User: How does a nanobody grip a site that mixes a strand's polar backbone with greasy and charged side chains? The target is a DUF5615 domain-containing protein from Bacteroidota.

Target sequence: MKILLDANLSWRLVGLLADHFEDVKHVDRCGLPVPASDQQVWEWAKSNGFAILTCDEDFYHLVLQKGFPPKVVLLKLGNRRTRSIAQVLVSHAEELREFERDPNLGLLEIVS

Starting nanobody: QVKLEESGGGLVQAGRSLRLSCAASEHLSSLLVLGWFRQAPGKERESVAVIDKREDTISYADSVKGRFTISRDNAKKTLYLQMNSLKPEDTAVYYCAALTSGYLRFLSWGQGTQVTVSS

Modelled complex:
Amino acid sequence: MKILLDANLSWRLVGLLADHFEDVKHVDRCGLPVPASDQQVWEWAKSNGFAILTCDEDFYHLVLQKGFPPKVVLLKLGNRRTRSIAQVLVSHAEELREFERDPNLGLLEIVS
Amino acid sequence: QVKLEESGGGLVQAGRSLRLSCAASEHLSSLLVLGWFRQAPGKERESVAVIDKREDTISYADSVKGRFTISRDNAKKTLYLQMNSLKPEDTAVYYCAALTSGYLRFLSWGQGTQVTVSS
Repeated sequence: MKILLDANLSWRLVGLLADHFEDVKHVDRCGLPVPASDQQVWEWAKSNGFAILTCDEDFYHLVLQKGFPPKVVLLKLGNRRTRSIAQVLVSHAEELREFERDPNLGLLEIVS
Repeated sequence: QVKLEESGGGLVQAGRSLRLSCAASEHLSSLLVLGWFRQAPGKERESVAVIDKREDTISYADSVKGRFTISRDNAKKTLYLQMNSLKPEDTAVYYCAALTSGYLRFLSWGQGTQVTVSS
């Protein structure tokens, strides 16, 4: 699974997730404008075969509007430290891989 | 994950009615959001009718208000879209979608059913 981290998530997640996923990138470090619009992030993820990992509910609405790909993982975890976010994602790594493989799923919300 | 299967699409003359069905693999009571969406050629997908249990709302796109009705049969695990007074502008692929409940919530899409409205 290739993961693109939205701007609202710490770029430190790249290092914490790197050994658990095929590729992990951050929107501020992938060649997009800084800041990138949600549309620019969407199109980049689609073109490069990345899932978007975000806390921004605007991407929920984009999935409804445009379908998938790209797939979206929406975090609803409240205020959490970057290491705690990484632990949640790693603990669900198999569910994330199953989500990626399922042709009928476009969004996963992870709620705490 | 919930699996969704749309049916009931076809070719229909303007002014007539059509009823779409969406069979779900789970009880509808366990789903937080249930909806119908459509995508016309060359256009973005749009919401048509949505039941949102988190907001306790049923909403319709302005273009379909008064003509379309979303409903459900919990015993049959089926979501419906009754489409009356159809117009050529309603021509699209219609998709059923549902958001599951819990701490891992999946937004599932069906494969879609084609509706073509001839003038």

Advisor: It has to cover nonpolar surface while giving buried polar groups partners in place of water. All structures and binding changes here are computed, not measured. Numbering is sequential along each chain and follows no antibody scheme.

User: Is Leu104Phe+Phe106Gln in the binder's CDR3 neutral for binding?

Advisor: No, it is predicted to be very detrimental, so the starting design stays. Phe104 keeps leucine's contacts with target His92, Glu95, Leu108 and Ile110. Gln106 keeps target Leu105 but loses Phe99 and Leu108. A polar amide may suit that greasy patch poorly, though either mutation could be responsible.

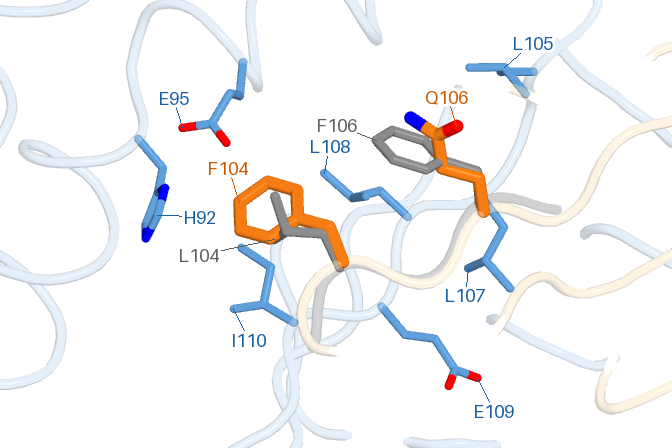
Leu104Phe+Phe106Gln, with old side chains gray, new ones orange, and target residues including His92, Leu105 and Leu108 blue. Throughout, dashed lines are the polar contacts of just the one model drawn; the text follows the consensus of the predictions, so the two can differ.

User: Would Phe106Met outcompete the starting design?

Advisor: Yes, it is predicted to, and it becomes the best design so far. Methionine rests against target Leu105 and Leu108, giving up Phe99. Elsewhere, binder Ser47 gains a backbone hydrogen bond with target Gln65, and binder Glu44 switches its salt bridge from target Lys66 to Lys46. A flexible, nonpolar side chain may let the framework settle differently.

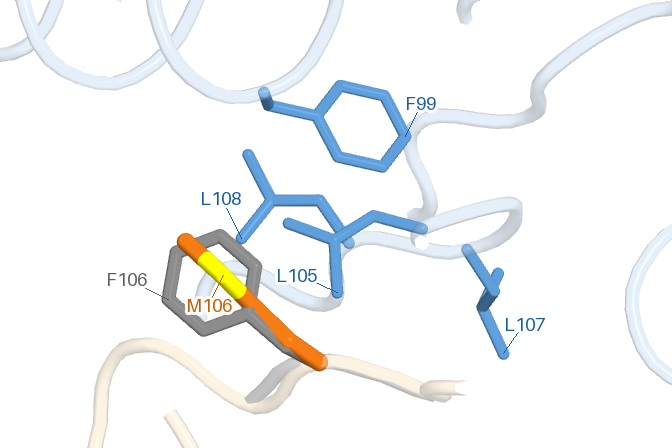
Phe106Met beside target Phe99, Leu105, Leu107 and Leu108.

User: Is the Glu55Leu candidate a poorer binder than the best design so far?

Advisor: Yes, a far poorer one by prediction. In CDR2, Glu55 hydrogen-bonds to target His61. Leucine's side chain cannot do that and finds no lasting contact, which suggests that the polar link matters.

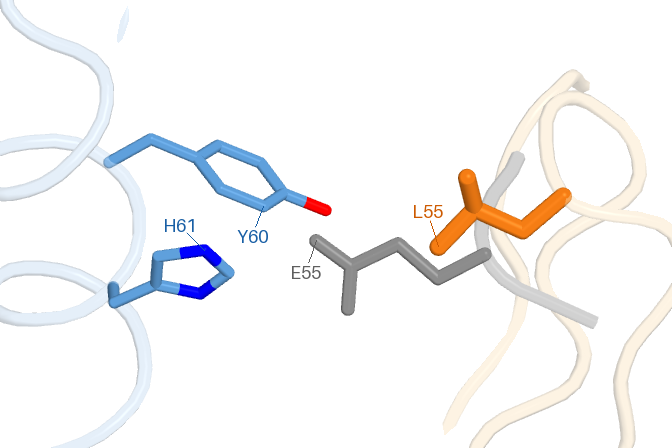
Glu55Leu with target Tyr60 and His61.

User: How does Arg54Tyr fare against the best design so far?

Advisor: It is predicted to fare much worse. Arg54, also in CDR2, lies against target Tyr60, hydrogen-bonds to it and forms a salt bridge with target Glu109, despite the like charge of target Lys76 nearby. Uncharged tyrosine holds none of these contacts.

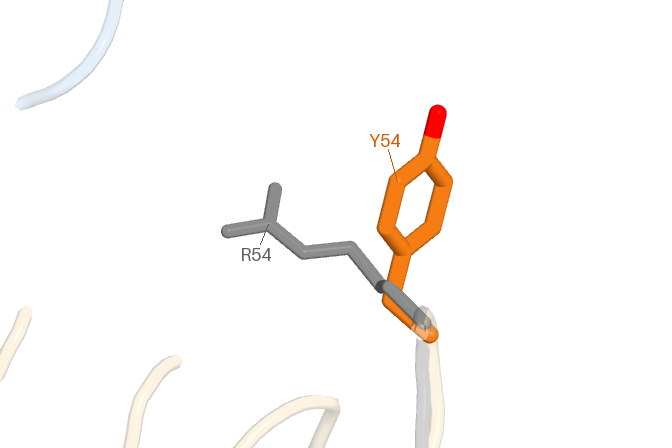
Arg54Tyr, with the old binder laid onto the new pose and no target residues drawn.

User: Does binding get worse or better with Arg54Lys+Leu104Phe?

Advisor: Worse, the prediction says. Lysine preserves the salt bridge to target Glu109 and the packing against Tyr60, but loses the hydrogen bond. Phe104 meets the same target residues as leucine. Charge alone may not replace arginine's hydrogen-bonding head, but the two mutations' effects cannot be separated.

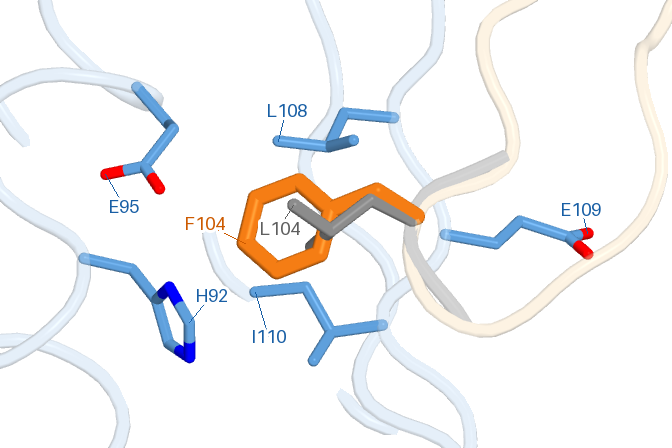
Leu104Phe among target His92, Glu95, Leu108, Glu109 and Ile110.

User: True or false: Asp56Gly+Met106Gly would outperform the best design so far.

Advisor: False, it is expected to underperform badly. CDR2 position 56 has no stable contact before or after. Gly106 only grazes target Leu105 and Leu108, which methionine covers, and binder Leu104 loses target Leu108 too. Lost nonpolar packing is a plausible cause, although either glycine could also loosen its loop.

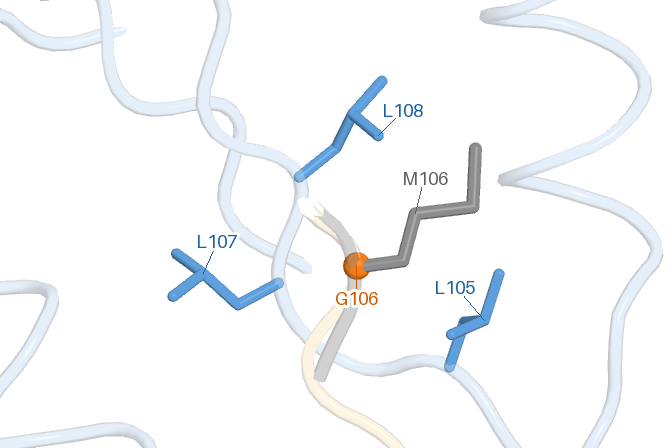
Met106Gly with target Leu105, Leu107 and Leu108.

User: Is Glu55Thr+Leu104Arg a neutral change?

Advisor: No, it is predicted to be highly detrimental. The candidate cannot be placed reliably on the target, so its contacts are unknown. It replaces the partner of target His61 and puts a charge where leucine meets target Leu108 and Ile110. Either could hurt.

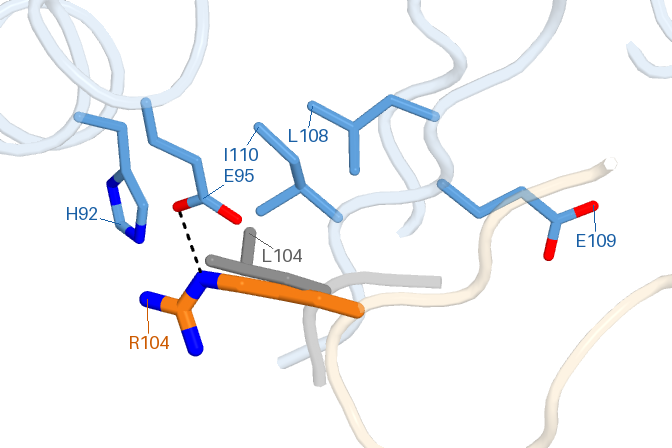
Leu104Arg with target His92, Glu95, Leu108, Glu109 and Ile110.

User: Would Tyr103Glu outcompete the best design so far?

Advisor: No, it is expected to lose. This CDR3 position keeps its backbone hydrogen bond with target Val111, while binder Ser47 stops packing against target Gln65. The contacts explain little, though a carboxylate may be unwelcome beside valine.

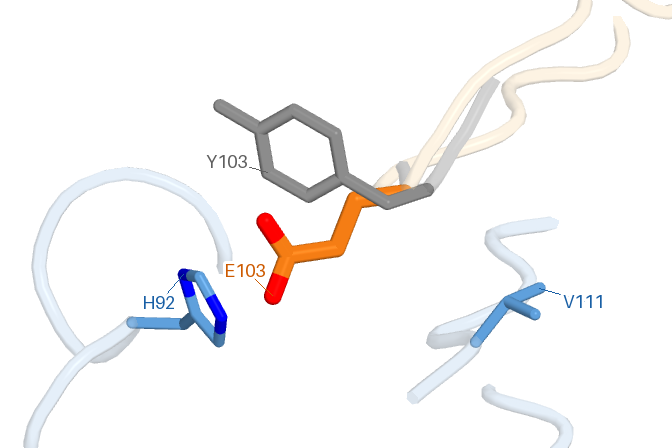
Tyr103Glu near target His92 and Val111.

User: Does Arg105Phe make a poorer binder?

Advisor: Yes, a much poorer one in the model. Like arginine, phenylalanine at this CDR3 position bonds to the backbone of target Glu109 and lies against Glu109 and Val111. The salt bridge to Glu109 disappears, however, suggesting that this pairing outweighs any repulsion from target Lys76.

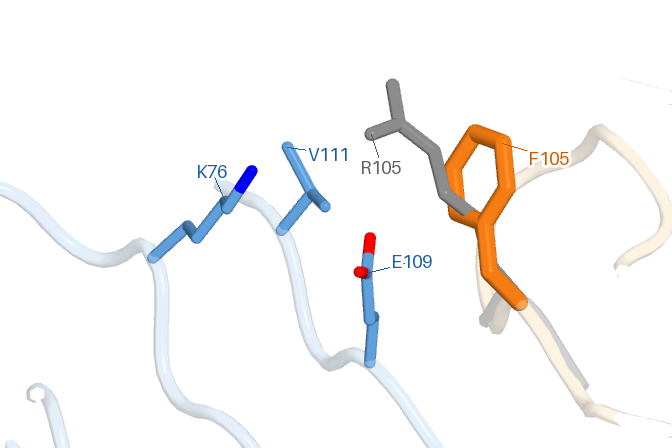
Arg105Phe with target Lys76, Glu109 and Val111.

User: Briefly, how does Arg54His compare with the best design so far?

Advisor: Its predicted binding is far worse. Histidine loses arginine's hold on target Tyr60 and Glu109 and finds no steady replacement. It is shorter and mostly uncharged, so this position probably needs both reach and positive charge.

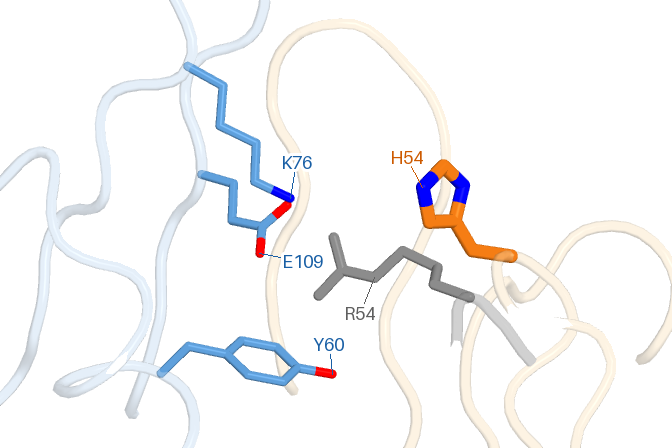
Arg54His with target Tyr60, Lys76 and Glu109.

User: Is binding worse or better with Val33Gly+Arg54Ile?

Advisor: Much worse, as computed. Val33 in CDR1 only brushes target Tyr60 and Leu64, and neither new residue makes a lasting contact. Along with arginine's interactions, the hydrogen bonds from binder Asp52 and Glu55 to target Tyr60 and His61 vanish. That fits the other Arg54 replacements, though glycine may contribute.

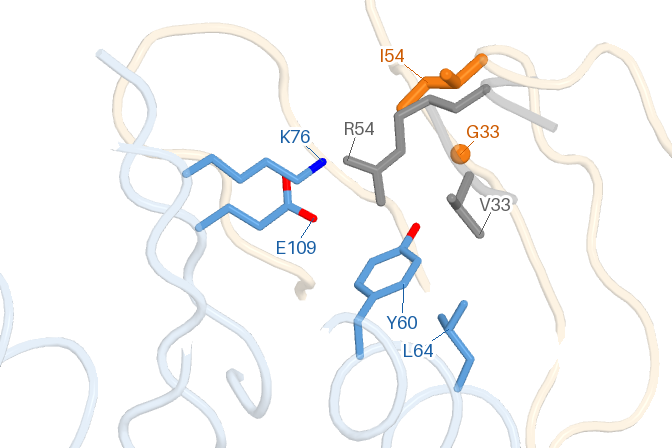
Val33Gly+Arg54Ile with target Tyr60, Leu64, Lys76 and Glu109.

User: True or false: Leu107Arg would beat the best design so far.

Advisor: False, it is predicted to fall far behind. Binder Leu107, in CDR3, pairs its backbone with target Gly106 and Leu107 and nestles against that leucine. The arginine candidate has no trustworthy pose, so the cost of burying a charge is only a possible explanation.

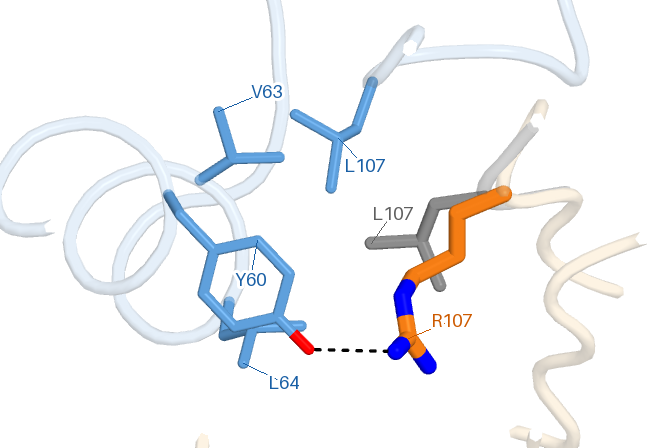
Leu107Arg with target Tyr60, Val63, Leu64 and Leu107.

User: Is Ser108Pro neutral as far as binding goes?

Advisor: No, it carries a large predicted penalty. This CDR3 serine lightly touches target Asn104 and Leu105. Proline packs against Leu105, but binder Ser47 loses its contacts with target Gln65. The rigid ring may strain the backbone between binder Leu107 and Trp109, which both hydrogen-bond to the target.

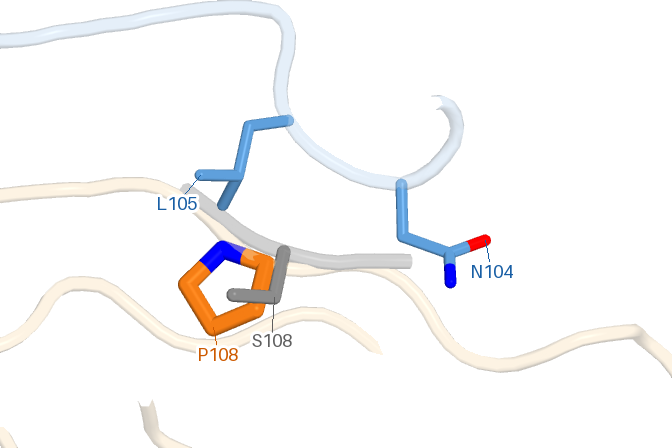
Ser108Pro beside target Asn104 and Leu105.

User: Would Tyr103Leu+Ser108Lys outcompete the best design so far?

Advisor: Yes, the prediction says it would, and both mutations are carried forward. Leu103 retains the backbone bond to target Val111 and adds packing against it. Lys108 lies along target Asn104 and Leu105, which serine hardly reaches, and forms no salt bridge. Extra packing is the likely gain, but neither mutation can be credited alone.

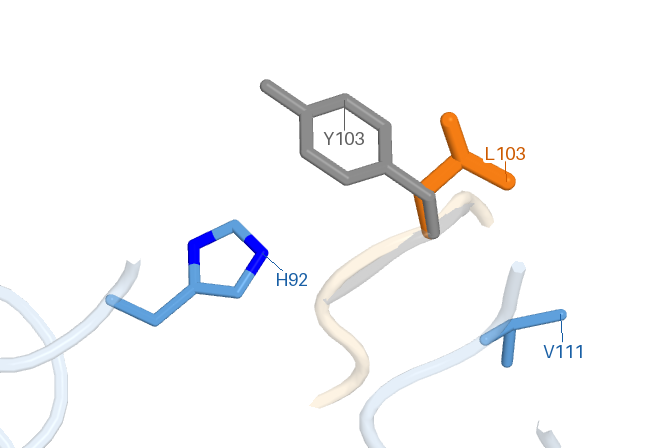
Tyr103Leu near target His92 and Val111.

User: Is the Lys108Gly candidate a poorer binder than that design?

Advisor: Yes, it is modelled as far poorer. Glycine scarcely meets target Asn104 and Leu105, and binder Phe37 and Ser47 lose contacts with target Gly67, Leu64 and Gln65. Lysine's packing appears useful, although glycine's flexibility could also cost something.

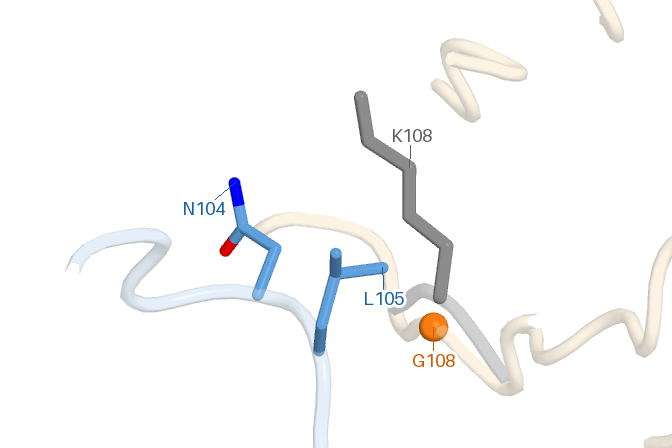
Lys108Gly beside target Asn104 and Leu105.

User: How does Met106Tyr fare against the best design so far?

Advisor: It fares better in the prediction and is kept. Tyrosine retains target Leu105 and Leu108 and also reaches Phe99, although binder Glu55 now sits near the like charge of target Glu57. The ring may cover the patch more fully. Yet phenylalanine touches the same three residues and trails methionine, so the hydroxyl or the intervening mutations may matter.

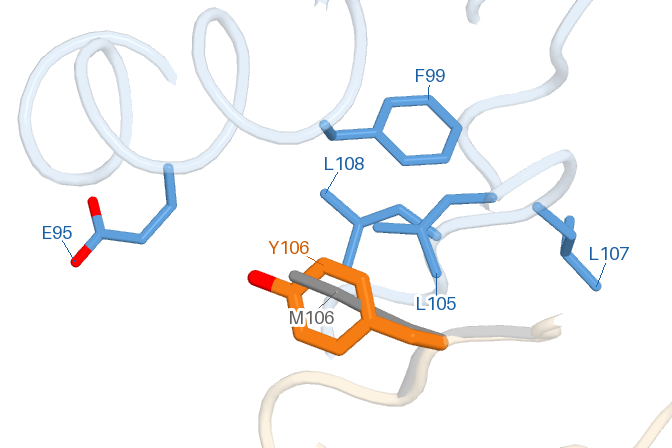
Met106Tyr with target Glu95, Phe99, Leu105, Leu107 and Leu108.

User: Which design is best overall?

Advisor: The one carrying Tyr103Leu+Phe106Tyr+Ser108Lys. It is predicted to bind far better than the start, with a confidently modelled interface.

Final nanobody: QVKLEESGGGLVQAGRSLRLSCAASEHLSSLLVLGWFRQAPGKERESVAVIDKREDTISYADSVKGRFTISRDNAKKTLYLQMNSLKPEDTAVYYCAALTSGLLRYLKWGQGTQVTVSS

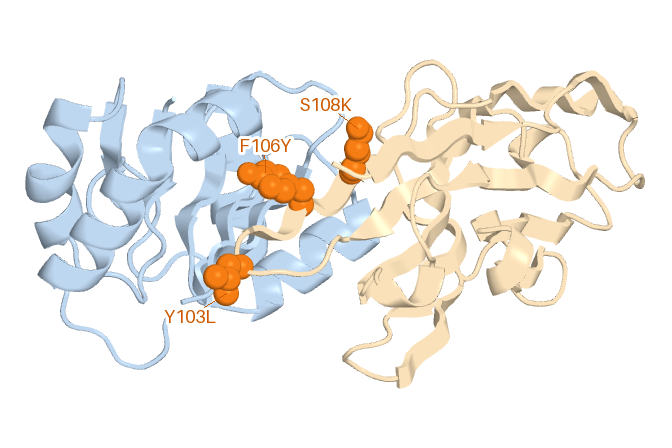
The whole final complex, target pale blue and binder pale orange, with side chains that differ from the start as orange spheres.

User: What does this target want from a binder?

Advisor: The predictions favor a CDR3 whose backbone pairs with the target strand from Gly106 to Val111, with side chains covering the surface alongside. That means leucines at binder positions 103, 104 and 107, tyrosine at 106 against target Phe99, Leu105 and Leu108, and a long side chain such as lysine at binder position 108.

They also favor binder Arg54 and Arg105 paired with target Glu109, and hydrogen bonds from binder Arg54 and Glu55 to target Tyr60 and His61. The binder's framework adds contacts through Phe37, Glu44, Ser47 and Trp109, though no candidate varies them.

They disfavor replacing either arginine or Glu55, placing glutamate at binder position 103 or arginine at 107, and putting proline or glycine at 108. Phenylalanine or arginine at 104 and glutamine or glycine at 106 also look unfavorable, but that evidence comes only from paired mutations.